The target was ZapA from Jeotgalicoccus, a bacterial cell division protein. The site was a helical surface where a few hydrophobic side chains lay among asparagines and acidic and basic residues.

Target sequence: MGERKTRIAVKIYNEYYTLVGTDSEEHLRKVAEEVDSNITAIASNSPGLDTTRKAVLTACNIMDDYIKLKEKYEALEKEHSALKKGN

The binder was a 118-residue nanobody, starting from this sequence: ELQLVESGGGLVQAGGSLTVSCAASGFFLDLRPTHWSRQAPGKERELVATIDYDGNINYADTVKGRFTISRDNAKNTLYLQMNSLKPEDTAMYYCARKLGIIPGGYYWGQGTQVTVSG

Predicted complex (target, then binder):
């Protein structure tokens, strides 16, 4: 028995992509919207860069956010665990 | 969607106080440097106050001792408390958040007008 797969077409920085996965359509559209917003902001501030460089810079910026958020999440998880034990 | 929305501007008498705020959505303000800038009619936009990732704060000389920048991470909101306001503080106030580590540059809000009379 196979898993239900979502397949949607999304537009990111004026190009169409097909996203496929087991996540909801709402989630996949949100991912596409976030990427589009980020690359659009870079494009507005860097009109001379080609699309490949814009995409790489976008990935770098998103990964920077991810690493920082992961560190913050781990710190909060430790604090939460400590509070449950101490109380 | 990335958004910065300033609010709290208005008309205030010289010597008065006002706090402007900037609510962010689509990103967390505390992950990158943020600042307030202002632009008076016929003048260039100037930096007013900054707060960086580590929480270090800097002010323009023209506002030191009168203005306070702060950040509420739970509300994802940046504030500028302005005391002892002068007519020369009249400007459109913009909040900004650094786009990323590369390239340099900022994502800007639409601004909120502060007018100091008298």
């Amino acid at each position: 028995m196979g898993e239900r797969k979502t397949r949607i077409a999304v537009k990111i920085y004026n190009e169409y992509y097909t996203l496929v996965g087991t996540d909801s359509e709402e989630h996949l559209r949100k991912v596409a919207e976030e990427v589009d917003s980020n690359i659009t902001a870079i494009a507005s501030n860097s009109p001379g860069l080609d699309t490949t460089r814009k995409a790489v810079l976008t990935a770098c910026n998103i990964m920077d956010d991810y690493i920082k958020l992961k560190e913050k999440y781990e710190a909060l998880e430790k604090e939460h665990s400590a509070l449950k034990k101490g109380n | 969607e990335l958004q910065l929305v300033e609010s709290g501007g208005g008309l205030v008498q010289a010597g008065g106080s006002l706090t402007v705020s900037c609510a962010a959505s689509g990103f967390f303000l505390d992950l990158r440097p943020t600042h307030w800038s202002r632009q008076a009619p016929g003048k260039e936009r100037e930096l007013v106050a900054t707060i960086d990732y580590d929480g270090n704060i800097n002010y323009a000389d023209t506002v030191k001792g009168r203005f306070t920048i702060s950040r509420d991470n739970a509300k994802n909101t940046l504030y500028l408390q302005m005391n002892s306001l002068k007519p020369e503080d009249t400007a459109m106030y913009y909040c900004a958040r650094k786009l990323g580590i590369i390239p340099g540059g900022y994502y800007w809000g639409q601004g909120t007008q502060v007018t100091v009379s008298g």

All structures here were predicted, and the binding outcomes were computed from them, not measured. Numbering runs sequentially along each chain, with no antibody scheme. Each variant was built on and compared with the best design so far, called the parent, and replacements always refer to the binder.

## Variant 1: I101V

Put simply, I101V was predicted to leave the binder sticking about as tightly as before. In CDR3, I101 packed against target D64 and hydrogen-bonded to target N61 through the backbone. Valine did the same, so the extra carbon of isoleucine seemed dispensable. The starting design stayed the parent.

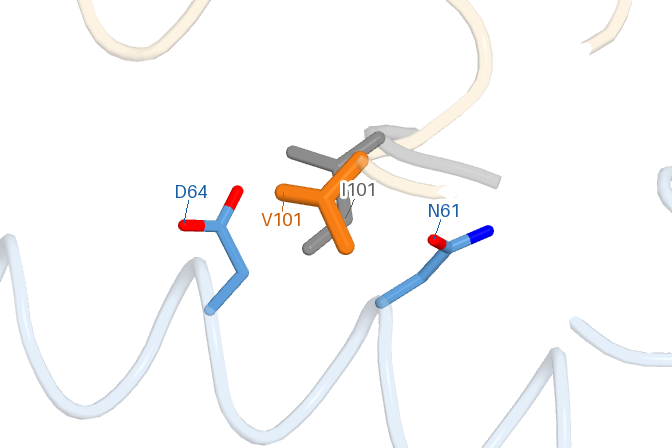
I101V beside target N61 and D64, with the old side chain in gray, the new one in orange and target residues in blue. Throughout, dashed lines are the polar contacts of just the one model drawn; a bond that most other predictions lack is treated as absent in the text.

## Variant 2: R32D+P103M

For R32D+P103M, predicted affinity was far lower than the parent's. R32 in CDR1 had formed salt bridges with target D64 and D65, while P103 in CDR3 had only grazed target I42, S46 and L57. The variant could not be placed reliably on the target. An aspartate facing acidic residues was a plausible source of repulsion, but losing the proline could also have changed the loop.

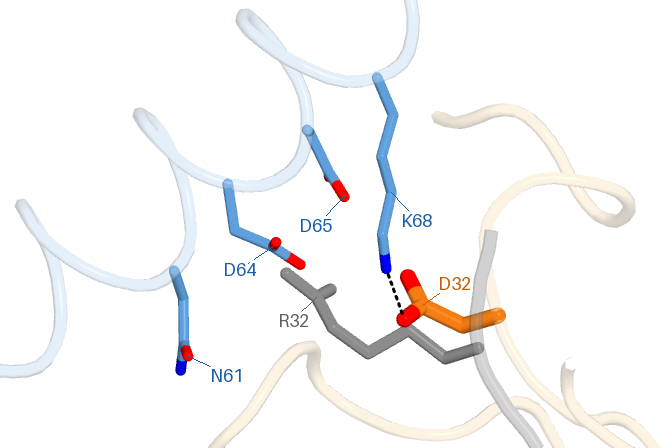
R32D with target N61, D64, D65 and K68.

## Variant 3: F28L

The takeaway for F28L was that modelled binding held steady. Phenylalanine and leucine at this CDR1 position both rested against target L69, suggesting that the contact did not need an aromatic ring. The parent kept F28.

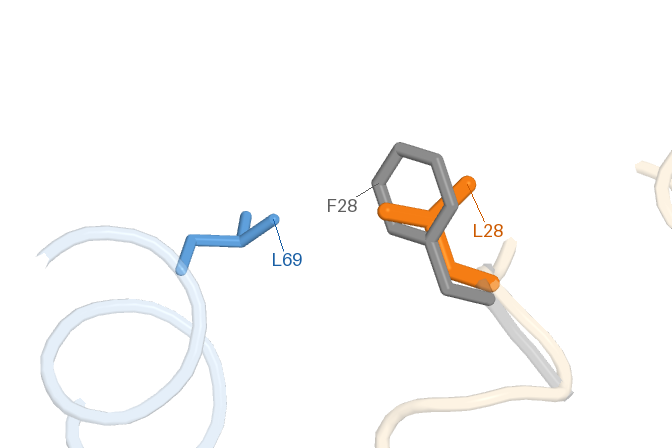
F28L next to target L69.

## Variant 4: R32H+G100Q

The computed binding call on R32H+G100Q was weaker than the parent. Histidine is shorter than arginine and mostly neutral, so it probably served target D64 and D65 poorly. Glutamine added bulk in CDR3 where G100 had lightly touched target N61. With no dependable placement of the variant, the new contacts were unknown, and neither replacement could be blamed alone.

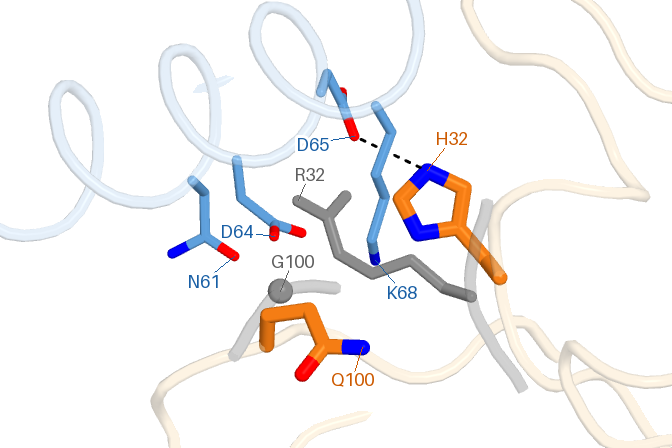
R32H+G100Q with target N61, D64, D65 and K68.

## Variant 5: R32K

As for R32K, predicted binding was essentially unaffected. Lysine kept the salt bridges to target D64 and D65. It lost arginine's hydrogen bond to the target N61 backbone, but also its close approach to the positive target K68. Keeping the charge appeared sufficient here, and the parent was unchanged.

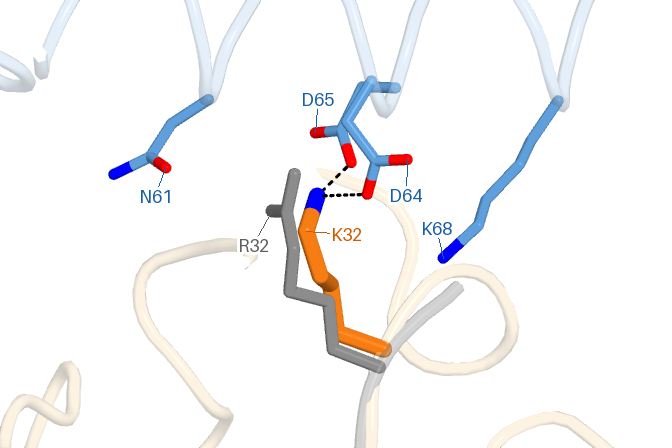
R32K near target N61, D64, D65 and K68.

## Variant 6: Y53R+G104S

In short, Y53R+G104S was predicted to make the binder stick more tightly. In CDR2, arginine lay against target K68 as tyrosine had, despite the like charge. In CDR3, S104 brushed target N45, where glycine had made no lasting contact.

Elsewhere, binder framework residue L2 gained packing with target T40 and A41, and binder G26 a backbone hydrogen bond to target S37. Binder F28 and D30 lost their contacts with target L69 and K72, and binder L31 its hydrogen bond to target K68. The local contacts did not explain the gain, and credit could not be divided from this variant alone. It became the parent.

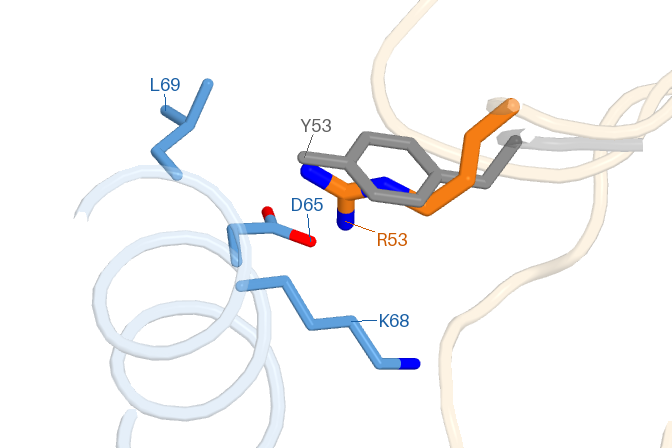
Y53R with target D65, K68 and L69, the old binder overlaid on the new pose.

## Variant 7: R32S

Variant R32S had a computed affinity similar to the parent's. In this parent, R32 hydrogen-bonded to target N38 and paired with target D65, whereas serine found no stable partner. The binder shifted, with its E1 and L2 making new contacts to target E34, S37 and N38, which may have offset the loss. R32 was retained.

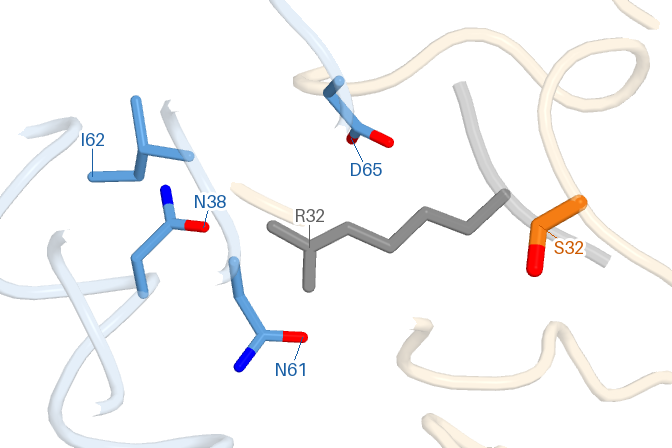
R32S with target N38, N61, I62 and D65.

## Variant 8: R53Y+I102V

The upshot of R53Y+I102V was that predicted binding deteriorated. Tyrosine still leaned on target K68, and the earlier CDR1 contacts returned while those gained by binder L2 and G26 disappeared. In CDR3, V102 kept isoleucine's contacts with target L57 and N61 but no longer reached target C60. Either replacement could have been responsible, and the pair was dropped.

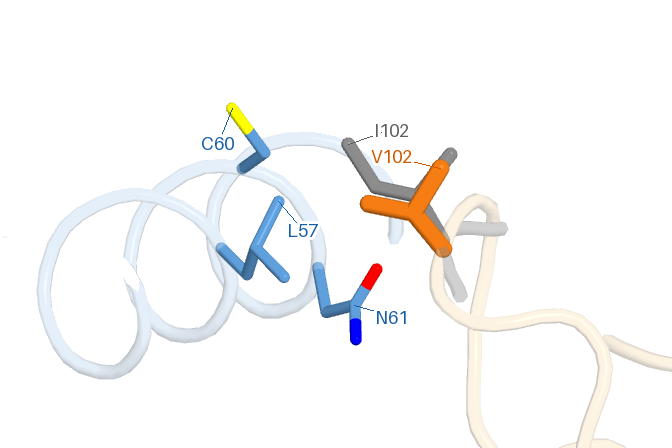
I102V beside target L57, C60 and N61.

## Variant 9: L99M

For L99M, the binding prediction came out weakened relative to the parent. Methionine at this CDR3 position still packed against target A41 and N45, but leucine's backbone hydrogen bond to target N61 was gone. Binder L2 also lost target T40, and binder I102 lost target C60. The branched leucine may have seated the loop better than the longer, more flexible methionine.

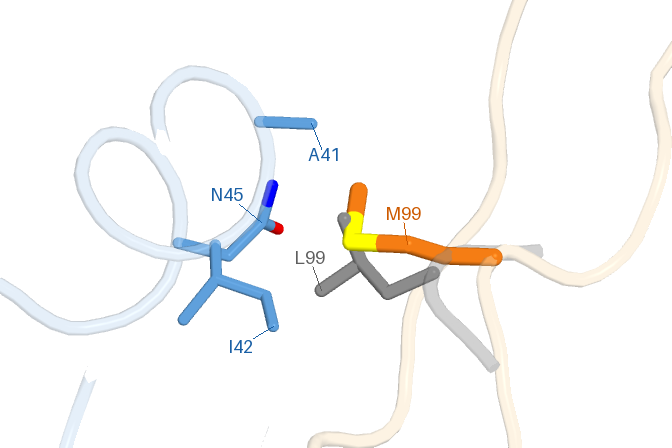
L99M with target A41, I42 and N45.

## Variant 10: R53Q

When it came to R53Q, modelled binding suffered. Glutamine only skimmed target K68, where arginine had packed, and binder L2 and G26 lost the contacts gained in variant 6. Removing a like-charge pairing therefore brought no net benefit. Arginine's length and charge may have mattered more through the way the whole binder sat.

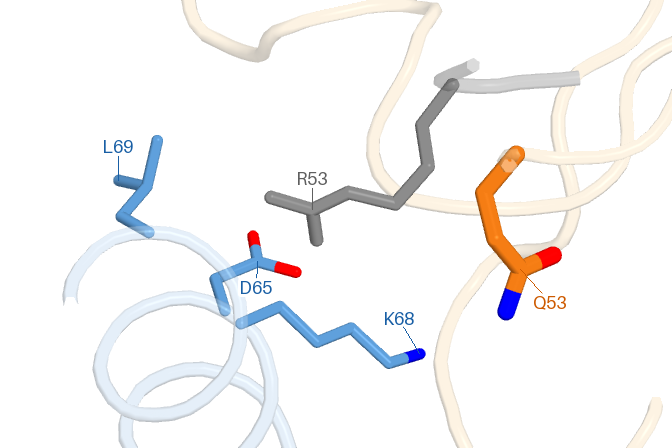
R53Q near target D65, K68 and L69.

## Variant 11: R97T+G100H

Put plainly, R97T+G100H was expected to make the binder stick less tightly. In CDR3, threonine gave up the faint contact of R97 with target N38, while histidine packed against target A41, I42 and N61, well beyond glycine's reach. Binder D30 and R53 gained salt bridges to target K72 and E71, but binder L2 and G26 lost contacts. The added packing did not deliver a better design, and the cost could have come from either replacement.

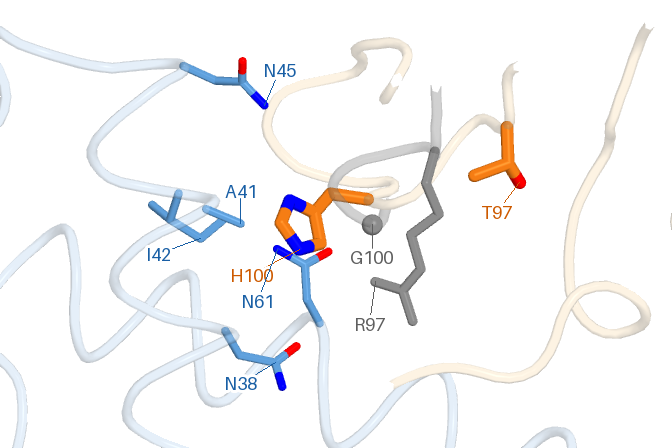
R97T+G100H with target N38, A41, I42, N45 and N61.

## Variant 12: I102V

With I102V alone, predicted affinity was similar to the parent's. Valine again kept target L57 and N61 and lost target C60, apparently at little cost. This pointed to R53Y as the likely problem in variant 8 and, together with R53Q, supported arginine at binder position 53. The parent kept I102.

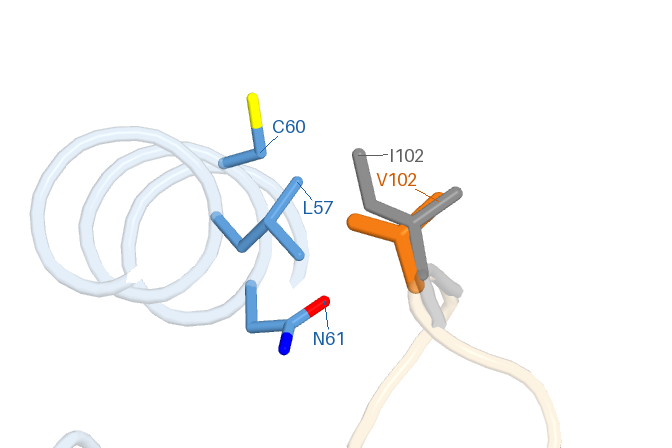
I102V with target L57, C60 and N61.

## Variant 13: G100A

The takeaway for G100A was that computed binding improved. Glycine had scarcely met target N61, whereas alanine made a backbone hydrogen bond to it and packed against both it and target D64. The binder shifted too, with its E1 and L2 engaging target E34, S37 and N38 in place of the contacts gained in variant 6. A methyl group can fill a small gap and restrict a flexible backbone, and either effect may have helped. G100A was carried forward with Y53R+G104S.

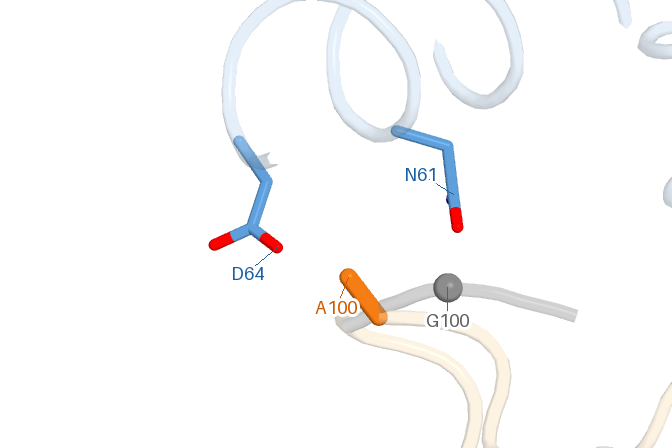
G100A beside target N61 and D64.

## Variant 14: F28M

The modelled binding call on F28M was about unchanged from the new parent. Phenylalanine had packed against target L69, while methionine made only glancing contact with target L69 and K72. That packing seemed to contribute little, and F28 stayed.

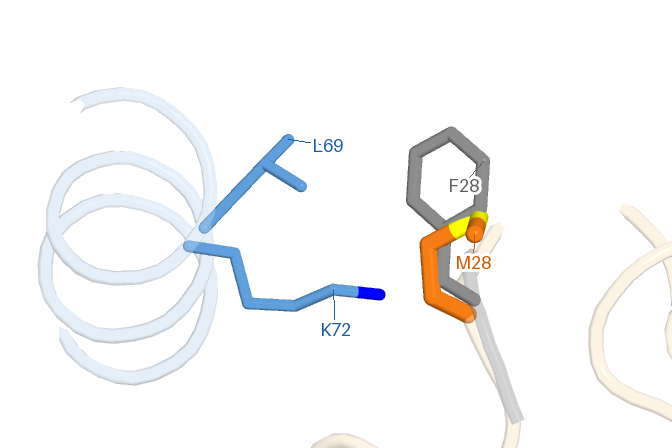
F28M near target L69 and K72.

## Variant 15: R32G

On the matter of R32G, predicted binding suffered badly. In this parent, R32 hydrogen-bonded to target N61 and formed salt bridges with target D64 and D65. Glycine replaced none of that, and binder A100 also lost its hold on target N61 and D64. A new hydrogen bond from binder Y107 to target N61 did not compensate.

R32S had been tolerated, but in a parent where arginine was less engaged. The contrast could have reflected that different setting, glycine's extra flexibility, or both.

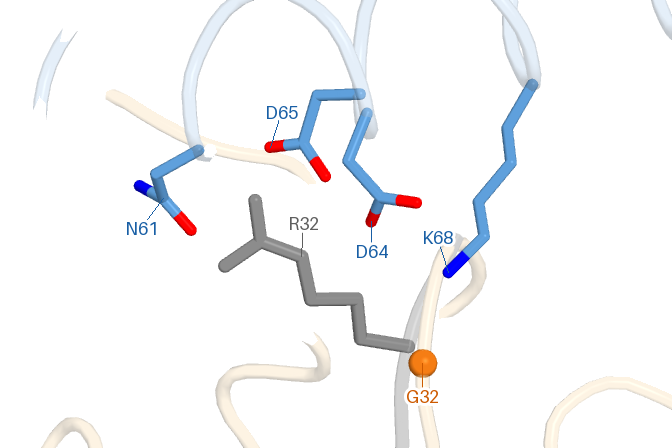
R32G with target N61, D64, D65 and K68.

## Variant 16: F28V

Simply put, F28V was predicted to leave the binder sticking much as before. Even the small valine reached target L69, as phenylalanine had. Along with leucine and methionine, it marked binder position 28 as tolerant of various hydrophobic side chains. The parent stayed the same.

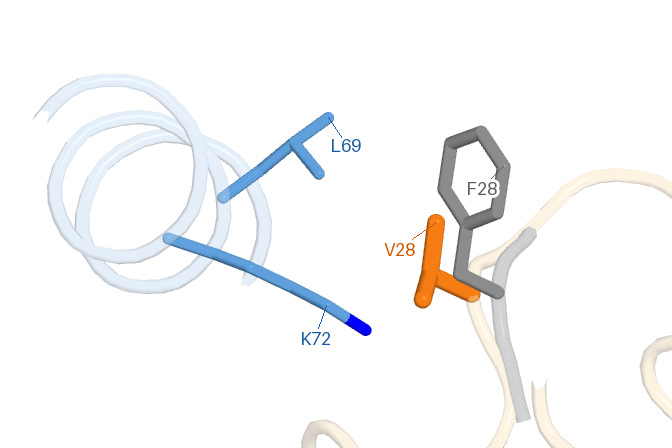
F28V beside target L69 and K72.

## Variant 17: G105Y

Variant G105Y had a lower computed affinity than the parent. Tyrosine at this CDR3 position pressed against target N45, which glycine had only brushed. However, binder Y106 lost its backbone hydrogen bond to that asparagine, and binder I102 lost its packing with target I42. The large ring probably made its own contact at its neighbours' expense.

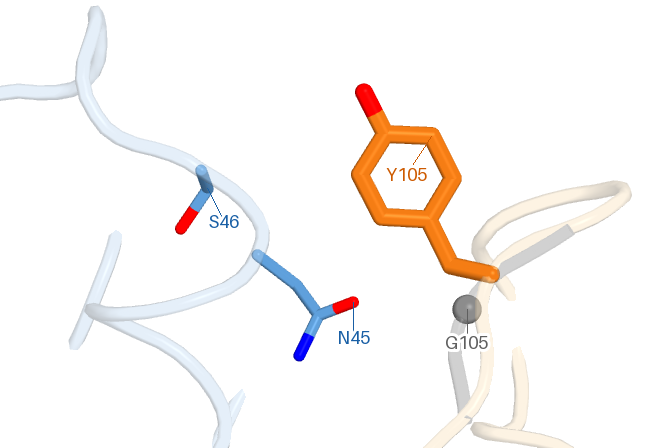
G105Y with target N45 and S46.

## Variant 18: I101F

The upshot of I101F was that predicted binding improved. In this parent, I101 packed only against target C60, while phenylalanine spread across target L57, C60 and D64. The broad ring seemed to cover this partly hydrophobic stretch of helix well enough to outweigh the lost packing between binder A100 and target N61. The replacement was kept.

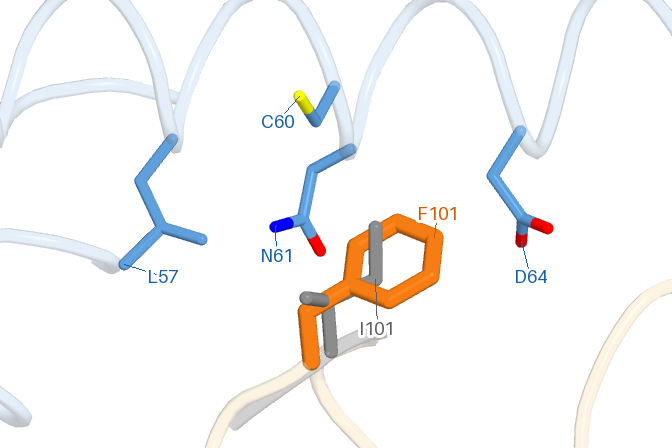
I101F with target L57, C60, N61 and D64.

## What the predictions favored

The best design was Y53R+G100A+I101F+G104S. It was predicted to bind far better than the start, with a confidently modelled interface.

Final sequence: ELQLVESGGGLVQAGGSLTVSCAASGFFLDLRPTHWSRQAPGKERELVATIDRDGNINYADTVKGRFTISRDNAKNTLYLQMNSLKPEDTAMYYCARKLAFIPSGYYWGQGTQVTVSG

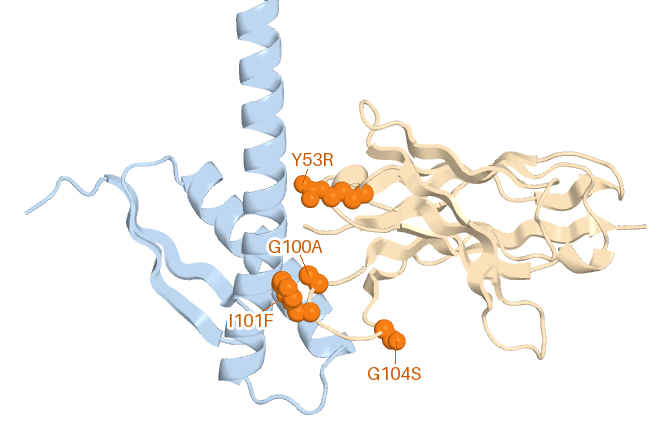
The whole final complex, with the target in pale blue, the binder in pale orange and side chains that differ from the start as orange spheres.

The predictions favored a CDR3 with side-chain size matched to each position. That meant leucine at binder position 99 against target N45, a small alanine at 100 beside target N61 and D64, and an aromatic ring at 101 over target L57 and C60. Binder position 102 suited a branched hydrophobic residue against target L57, with valine about as good as isoleucine where tested. Binder S104 was carried along, but its own contribution was never isolated.

They also favored positive charge facing the target's acidic residues. Binder R32 paired with target D64 and D65, and lysine had substituted for it in the starting design. Arginine at binder position 53 fared better than glutamine and apparently tyrosine, despite nearby target K68. In the final model it paired with target E71, while binder R97 paired with target D65. Binder position 28 accepted every hydrophobic residue tried.

The changes to avoid, on these predictions, were glycine at binder position 32, glutamine at 53, methionine at 99 and tyrosine at 105. Aspartate or histidine at 32 and glutamine or histidine at 100 also looked unfavorable, though each was tested only alongside another replacement.